Scientist: How does a small protein grip an exposed strand where backbone hydrogen-bonding groups, hydrophobic side chains and acidic residues lie side by side? That is the problem posed by this gamma-butyrobetaine hydroxylase-like N-terminal domain-containing protein from Alphaproteobacteria.

The target sequence is: MIPENVILSENKKEITLDYGASSSIMSAEFLRVNSPSAEVKGHSPEQKKLVSGKKDVTVKSIELVGNYAIRLIFSDDHSTGIYTWRYLQDLFRGKDKVWKEYLSELEKKGLSR

The starting minibinder, 66 residues long, is: QEADAEEIYIQMAGLSRRRVRRVERRARRVARRLGVRVEIEVIPGPFEDEDEAIRSFERALRRLLQ

This is the structural model for those sequences.
Amino acid sequence: MIPENVILSENKKEITLDYGASSSIMSAEFLRVNSPSAEVKGHSPEQKKLVSGKKDVTVKSIELVGNYAIRLIFSDDHSTGIYTWRYLQDLFRGKDKVWKEYLSELEKKGLSR
Amino acid sequence: QEADAEEIYIQMAGLSRRRVRRVERRARRVARRLGVRVEIEVIPGPFEDEDEAIRSFERALRRLLQ
């Protein structure tokens, strides 16, 4: 589902996807550590990287990729993630679970946000 | 402390330079009328009807004011 508006917050730490009757809000940190780029996602689930230390990251800008996705450019210069509308919707739908699992993985490896 | 400018991306189908300029002008008038400072960019999306896109944008601005 394609949002009606994409809103980057004033402090650039939150993106809202406005679908009209509903909306989703995801933090820059959440989007950054779940970037679909090959550098984070890898080529298979076993290659997925645990990205840490992004608590203060912001989204510098948003670029459209055709009519099917956005590319997020982050304050740490990560810009290779192409977020399809479907990926954004799925990511938000599972946000709580994804976030809890991320925090658990950080703890297991002695890493911090 | 939400008084500073935010970026809102208006989603329109079939972008031409003329259409982009017109939607941007209309959106700025809405923002000025509501007293909201915002940066506006028109990007590819599902709206075929400019009036619907502007109404959606106004609704989004009104939520920011809450």
């Amino acid at each position: 589902m394609i949002p009606e508006n994409v809103i980057l917050s004033e402090n650039k730490k939150e993106i809202t996807l406005d679908y009209g009757a509903s909306s989703s809000i995801m933090s820059a940190e959440f989007l950054r550590v779940n970037s679909p780029s090959a550098e984070v996602k890898g080529h298979s689930p076993e290659q997925k990287k645990l990205v840490s230390g992004k608590k203060d990251v912001t989204v510098k800008s948003i670029e459209l990729v055709g009519n099917y996705a956005i590319r997020l450019i982050f304050s740490d210069d990560h810009s290779t993630g192409i977020y399809t509308w479907r990926y954004l919707q799925d990511l938000f739908r599972g946000k709580d679970k994804v976030w809890k699992e991320y925090l658990s993985e950080l703890e297991k490896k002695g890493l911090s946000r | 402390q939400e008084a500073d400018a935010e970026e809102i991306y208006i989603q329109m189908a079939g972008l031409s330079r003329r259409r982009v300029r017109r939607v941007e002008r209309r959106a700025r008038r809405v923002a000025r009328r509501l007293g909201v400072r915002v940066e506006i960019e028109v990007i590819p999306g599902p709206f075929e009807d400019e009036d619907e896109a502007i109404r959606s944008f106004e609704r989004a601005l009104r939520r920011l004011l809450q």

Colleague: The structures are computer models, and the effects on binding are predicted from those models, so neither is measured. At the start, the binder's first strand pairs with target Val6 and Leu8. Its second strand rests against target Leu64, and its second helix makes polar contacts with target Glu4, Asn5 and Asp18.

Scientist: Each round alters the best design so far. The first changes binder glutamate 7 to isoleucine. Glu7 lies against target Leu8, and their backbones are hydrogen-bonded. What happens?

Colleague: It comes out ahead in the prediction and is kept. Ile7 preserves both interactions, though binder Pro44 loses touch with target Asn67. A branched, strand-favoring hydrocarbon probably suits the neighboring leucine better than a carboxylate does.

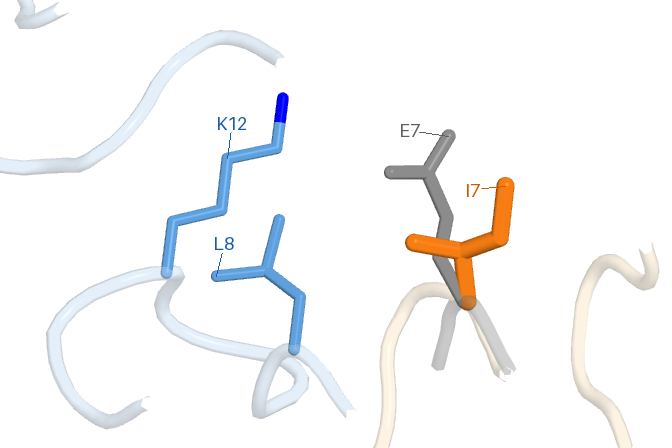
Glutamate 7 to isoleucine, with the old side chain in gray, the new one in orange, and target Leu8 and Lys12 in blue. These views use one predicted model apiece and draw its polar contacts as dashes; the text follows the consensus of the predictions, so the two can differ.

Scientist: What about tyrosine 9 to histidine with phenylalanine 47 to lysine? Tyr9 pairs with the backbone of target Val6 and contacts Val6 and Ile62, while Phe47, in a loop, leans on target Glu4.

Colleague: The pair underperforms in silico and is dropped. No reliable bound arrangement emerges. Losing hydrophobic surface may matter, but the two effects cannot be separated here.

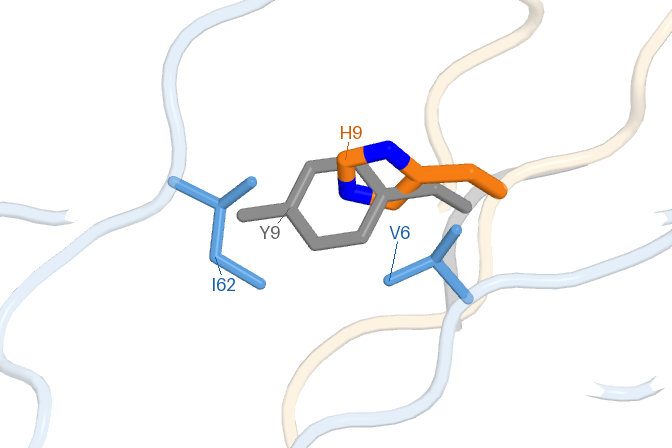
Tyrosine 9 to histidine, beside target Val6 and Ile62.

Scientist: And isoleucine 10 to glutamate with alanine 60 to glycine? Ile10, on the first strand, grazes target Asn5. Ala60, on the second helix, just reaches target Asn5, Ile7 and Asp18.

Colleague: Together they are predicted to be strongly deleterious, so neither stays. The complex is too uncertain to read. A charge in a hydrophobic position or a flexible glycine in a helix could unsettle the binder's own fold.

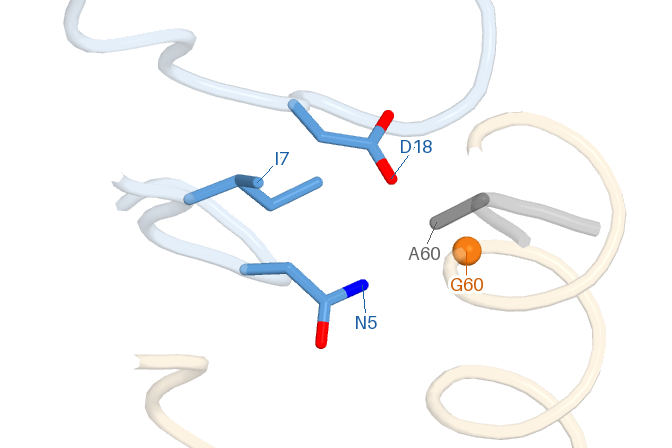
Alanine 60 to glycine, near target Asn5, Ile7 and Asp18.

Scientist: On that helix, binder Phe57 only brushes target Asn5. How does phenylalanine 57 to lysine fare?

Colleague: It comes out behind in the prediction, and Phe57 remains. There is no dependable placement to inspect, but the ring may support the binder's core in a way that charged lysine cannot.

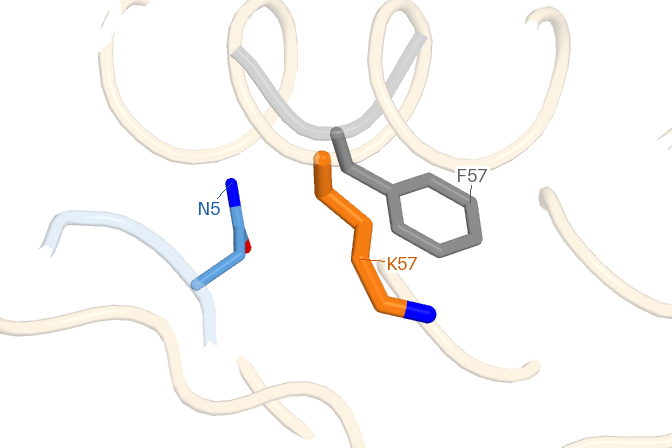
Phenylalanine 57 to lysine, with target Asn5.

Scientist: What of phenylalanine 57 to proline, replacing the same light contact?

Colleague: That underperforms badly in silico and is discarded, again without a trustworthy complex. Proline removes the ring and lacks the amide hydrogen a helix uses, which could explain the larger penalty.

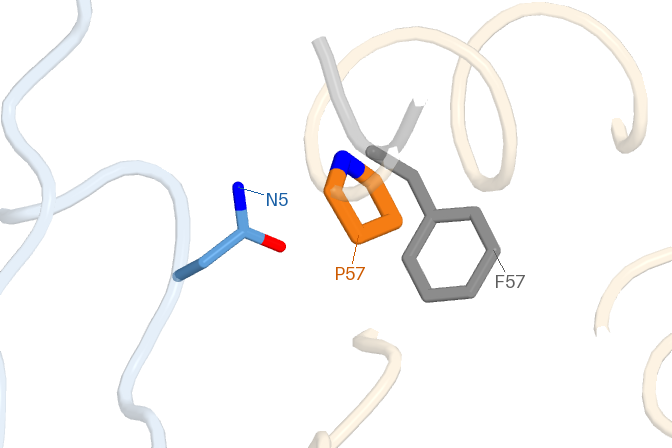
Phenylalanine 57 to proline, with target Asn5.

Scientist: Back where the binder pairs with target Leu8, what does isoleucine 7 to phenylalanine do?

Colleague: It is predicted to be deleterious, so Ile7 stays. The new contacts are uncertain, but hydrophobicity alone seems insufficient here. Shape or strand preference may also count.

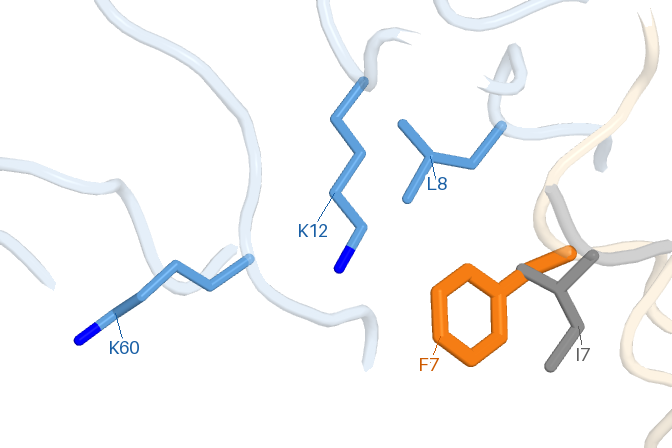
Isoleucine 7 to phenylalanine, among target Leu8, Lys12 and Lys60.

Scientist: Next are two loop substitutions, alanine 5 to proline and phenylalanine 47 to leucine. Ala5 skims target Glu10, and Phe47 rests on target Glu4. How do they do?

Colleague: They outperform the best design so far in silico, and both carry forward. The Pro5 backbone hydrogen-bonds to target Lys12, and Leu47 maintains the Glu4 contact. Binder Gln11 gains backbone pairing with target Glu4 and touches target Trp85. Proline may steady the entry to the strand, although neither substitution can take sole credit.

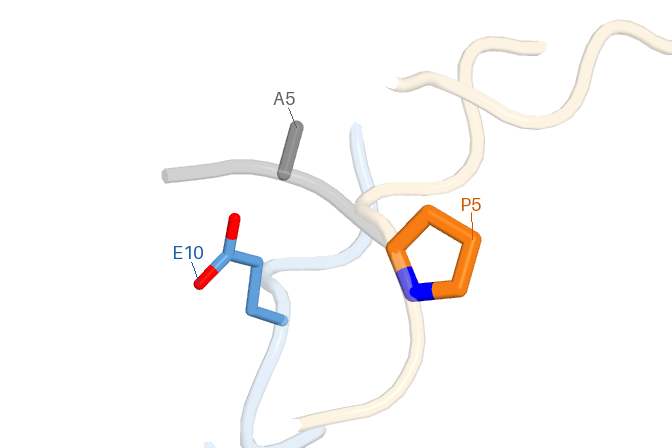
Alanine 5 to proline near target Glu10, with the old binder laid onto the new pose.

Scientist: With Leu47 now against target Glu4, what about leucine 47 to lysine?

Colleague: It falls far behind in the prediction, and leucine is retained. One might expect a salt bridge, but no credible arrangement supports one. Both designs with Lys47 do poorly, suggesting that this loop prefers a nonpolar side chain despite the nearby acid.

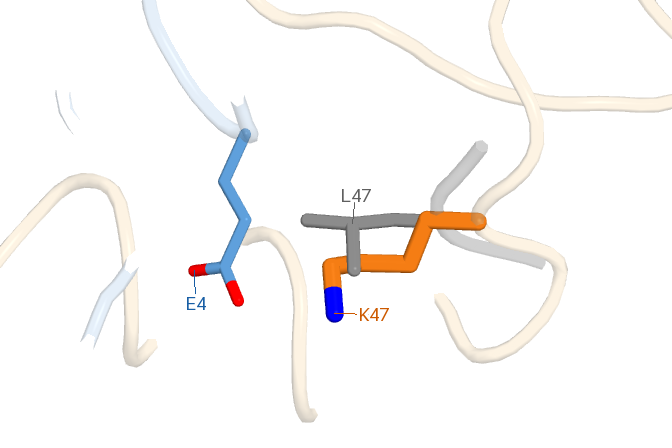
Leucine 47 to lysine, beside target Glu4.

Scientist: Consider isoleucine 7 to tyrosine with tyrosine 9 to leucine. The old residues pair with target Leu8 and Val6 respectively, and Tyr9 also meets target Ile62. What follows?

Colleague: The combination is predicted to be neutral and is not adopted. Both positions keep their contacts, while Tyr7 reaches target Ile62 and hydrogen-bonds to its backbone. Binder Glu6 trades target Ser9 for pairing with Leu8, and binder Pro5 trades its bond to target Lys12 for contact with target Ile7. Gains and losses may cancel.

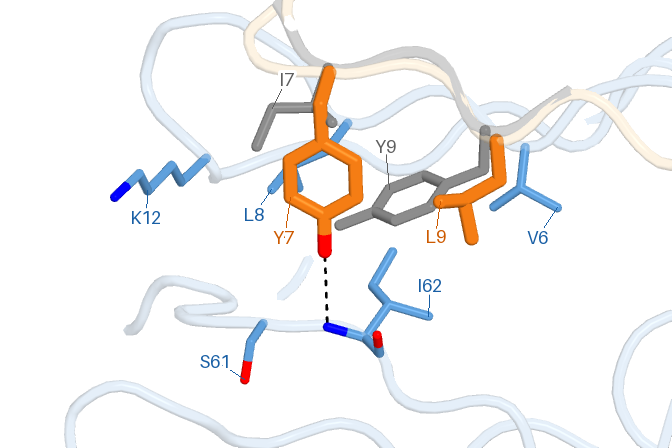
Isoleucine 7 to tyrosine and tyrosine 9 to leucine, with target Val6, Leu8, Lys12, Ser61 and Ile62.

Scientist: On the second strand, binder Ile43 now makes only glancing contact with target Leu64. What does isoleucine 43 to tryptophan do?

Colleague: It comes out far ahead in the prediction and is kept. Trp43 spreads across target Ile62, Glu63, Leu64 and Ile70. The broad indole ring probably buries a largely hydrophobic patch that isoleucine could scarcely reach.

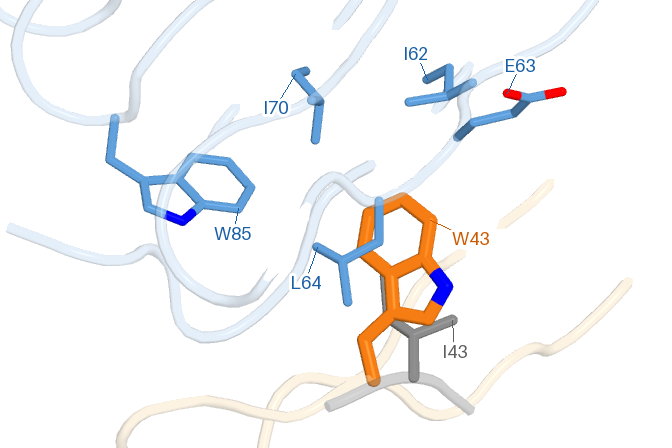
Isoleucine 43 to tryptophan, with target Ile62, Glu63, Leu64, Ile70 and Trp85.

Scientist: How about glutamate 6 to proline with serine 56 to tyrosine? Glu6 lies along target Ser9 and Glu10, and the helical Ser56 hydrogen-bonds to target Glu4 and Asn5.

Colleague: This design underperforms in silico and is set aside. Pro6 keeps the old contacts, but Tyr56 touches Glu4 without either hydrogen bond. Gains elsewhere include a salt bridge from binder Arg59 to target Asp18. Losing serine's bonds, or putting proline in a strand, may outweigh them.

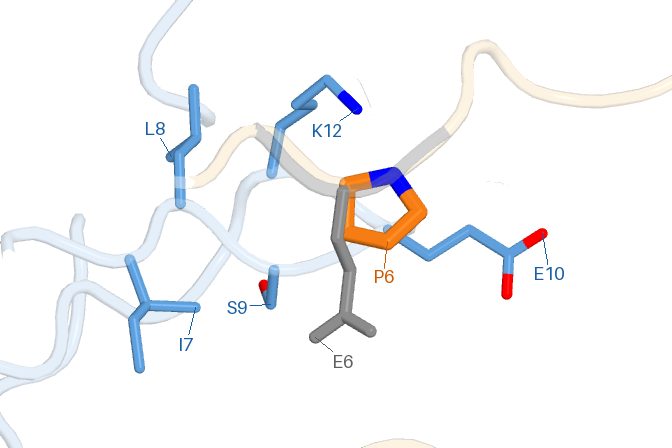
Glutamate 6 to proline, alongside target Ile7, Leu8, Ser9, Glu10 and Lys12.

Scientist: And isoleucine 7 to glutamine with leucine 47 to valine, at the contacts with target Leu8 and Glu4?

Colleague: The prediction puts them behind, so neither is kept. Those contacts survive and binder Asp4 meets target Lys12, but binder Ile8 loses target Asn5 and binder Trp43 loses target Glu63. A more polar residue at 7 or a shorter one at 47 may loosen the surrounding fit.

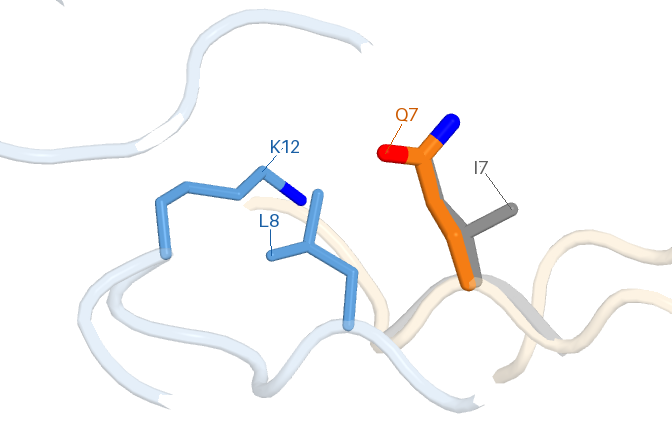
Isoleucine 7 to glutamine, near target Leu8 and Lys12.

Scientist: Binder Gln11 hydrogen-bonds to the backbones of target Pro3 and Glu4 and touches target Trp85. What comes of glutamine 11 to methionine?

Colleague: It is predicted to be beneficial and joins the design. Met11 gives up the Pro3 hydrogen bond, keeps the Glu4 pairing, and nestles among target Pro3, Glu4, Asn5, Val6 and Trp85. A flexible nonpolar chain seems to fill this space better than an amide.

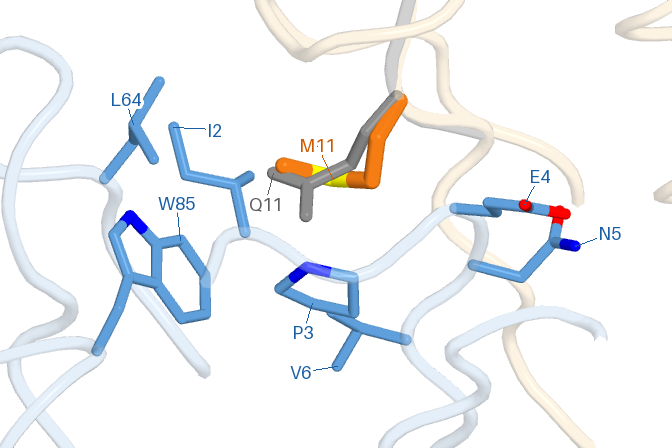
Glutamine 11 to methionine, with target residues including Pro3, Glu4, Asn5, Val6 and Trp85.

Scientist: What about isoleucine 8 to valine, where the binder's strand meets target Asn5 and Ile7?

Colleague: It comes out about level in the prediction, so Ile8 stays. Valine reaches both residues, suggesting that the extra carbon contributes little.

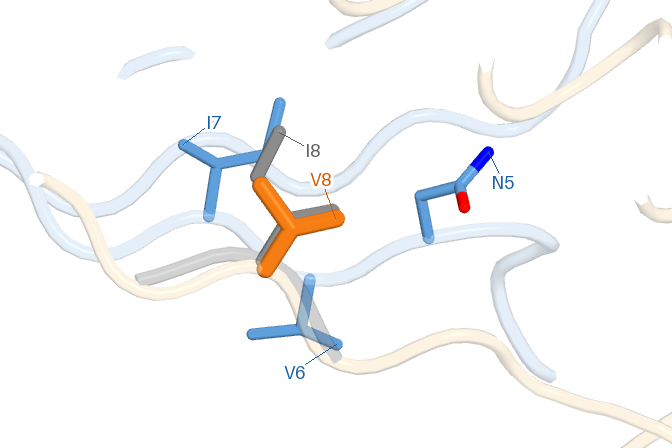
Isoleucine 8 to valine, opposite target Asn5, Val6 and Ile7.

Scientist: And tyrosine 9 to histidine alone? Tyr9 still pairs with target Val6 and touches target Ile62.

Colleague: The effect is predicted to be neutral, and tyrosine remains. His9 instead contacts target Asn5 and Ile7, hydrogen-bonding to Asn5. The strand pairing slips by one residue, so binder Ile8 and Ile10 now partner target Leu8 and Val6. This alternative register may compensate for what is lost.

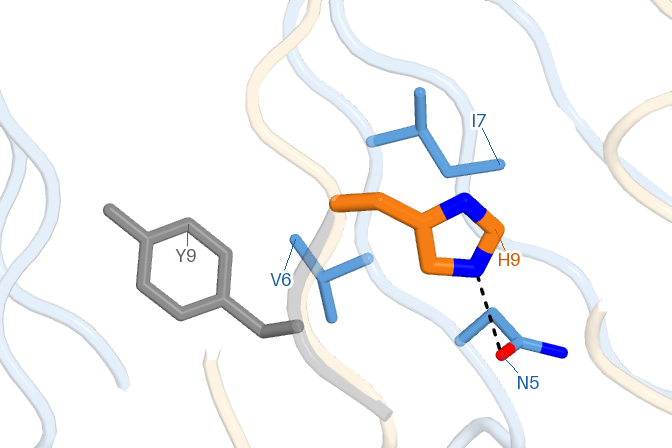
Tyrosine 9 to histidine by target Asn5, Val6 and Ile7, with the old binder laid onto the new pose.

Scientist: The next round combines isoleucine 7 to valine with phenylalanine 57 to tryptophan. Ile7 sits against target Leu8, and Phe57 hardly reaches target Asn5. What is the result?

Colleague: It underperforms by a wide margin in silico and is dropped. Val7 keeps the backbone bond but loses its packing against Leu8, Trp57 still only grazes Asn5, and binder Arg63 loses a hydrogen bond to target Gly20. Valine may be too short, or tryptophan may crowd the helix out of position.

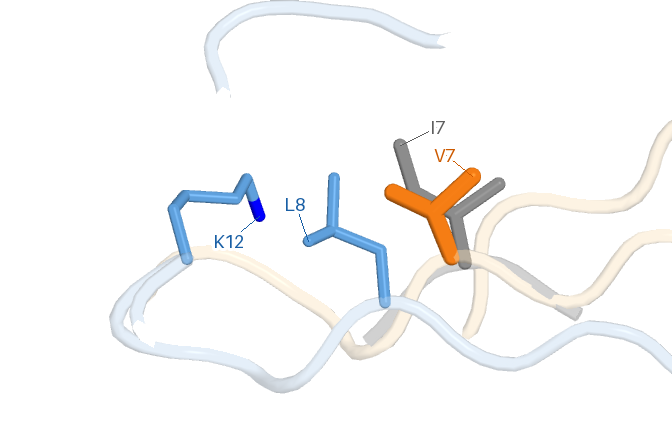
Isoleucine 7 to valine, near target Leu8 and Lys12.

Scientist: What about alanine 3 to glycine with glutamate 6 to isoleucine? Both old residues touch target Glu10, and Glu6 also meets target Ser9.

Colleague: The pair comes out ahead in the prediction and is carried forward. Gly3 has no stable target contact, Ile6 touches only Glu10, and binder Met11 loses target Val6, so the contacts do not explain the gain. Removing a negative charge beside Glu10 or favoring the strand might help, but neither substitution is tested alone.

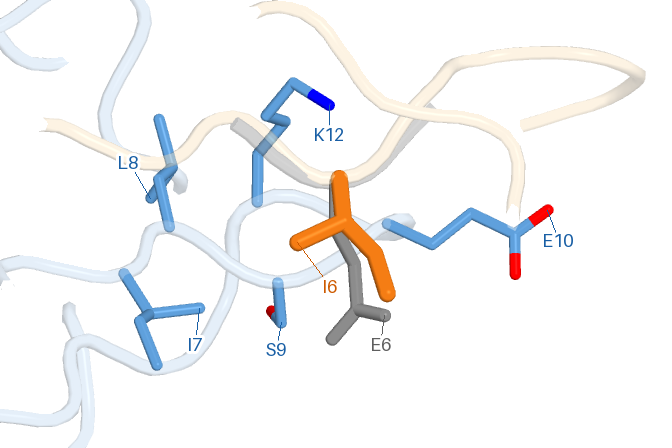
Glutamate 6 to isoleucine, alongside target Ile7, Leu8, Ser9, Glu10 and Lys12.

Scientist: And tyrosine 9 to leucine with methionine 11 to isoleucine? Tyr9 engages target Val6 and Ile62, while Met11 lies among target Pro3, Glu4, Asn5 and Trp85.

Colleague: They are predicted to be deleterious and are not kept. Leu9 moves to target Asn5 and Ile7, and Ile11 merely brushes target Glu4 and Asn5. The register slips, with binder Ile8 taking over the pairing to target Leu8. Losing methionine's reach is a plausible cause, though Leu9 may contribute.

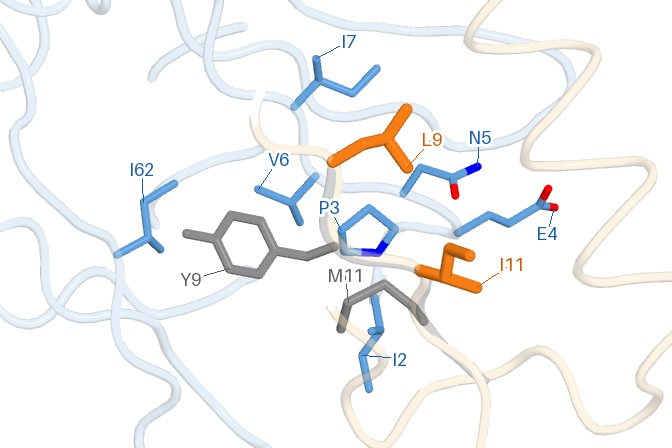
Methionine 11 to isoleucine and tyrosine 9 to leucine, with target Ile2 through Ile7 and Ile62.

Scientist: Which design is best overall?

Colleague: The one carrying Gly3, Pro5, Ile6, Ile7, Met11, Trp43 and Leu47. It comes out far ahead of the start in the prediction, with a confidently modelled interface.

Its sequence is: QEGDPIIIYIMMAGLSRRRVRRVERRARRVARRLGVRVEIEVWPGPLEDEDEAIRSFERALRRLLQ

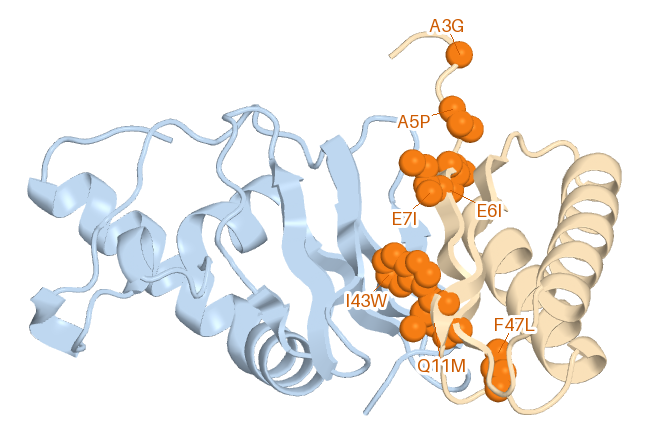
The whole final complex, with the target in pale blue, the binder in pale orange, and side chains that differ from the start as orange spheres.

Scientist: So what does this target want from a binder?

Colleague: The predictions favor a strand whose positions 7, 9 and 11 pair with the backbones of target Leu8, Val6 and Glu4. Isoleucine suits 7 and a long, flexible nonpolar chain suits 11, while 8 tolerates valine and 9 tolerates histidine. The largest predicted gain comes from a broad aromatic ring at 43, covering the patch around target Ile62, Leu64 and Ile70.

Around these, the favored binder has Leu47 against target Glu4, a small hydrogen-bonding Ser56, and Arg59 and Arg63 forming salt bridges with target Glu4 and Asp18. Its Gly3, Pro5, Ile6 and Leu47 arrive in pairs, so their individual gains are uncertain.

The predictions disfavor lysine at 47, glutamate or phenylalanine at 7, and lysine or proline at 57. They suggest caution both in adding a charge just because an opposite one is nearby and in replacing hydrophobic residues that hardly meet the target, since those may hold the binder itself together.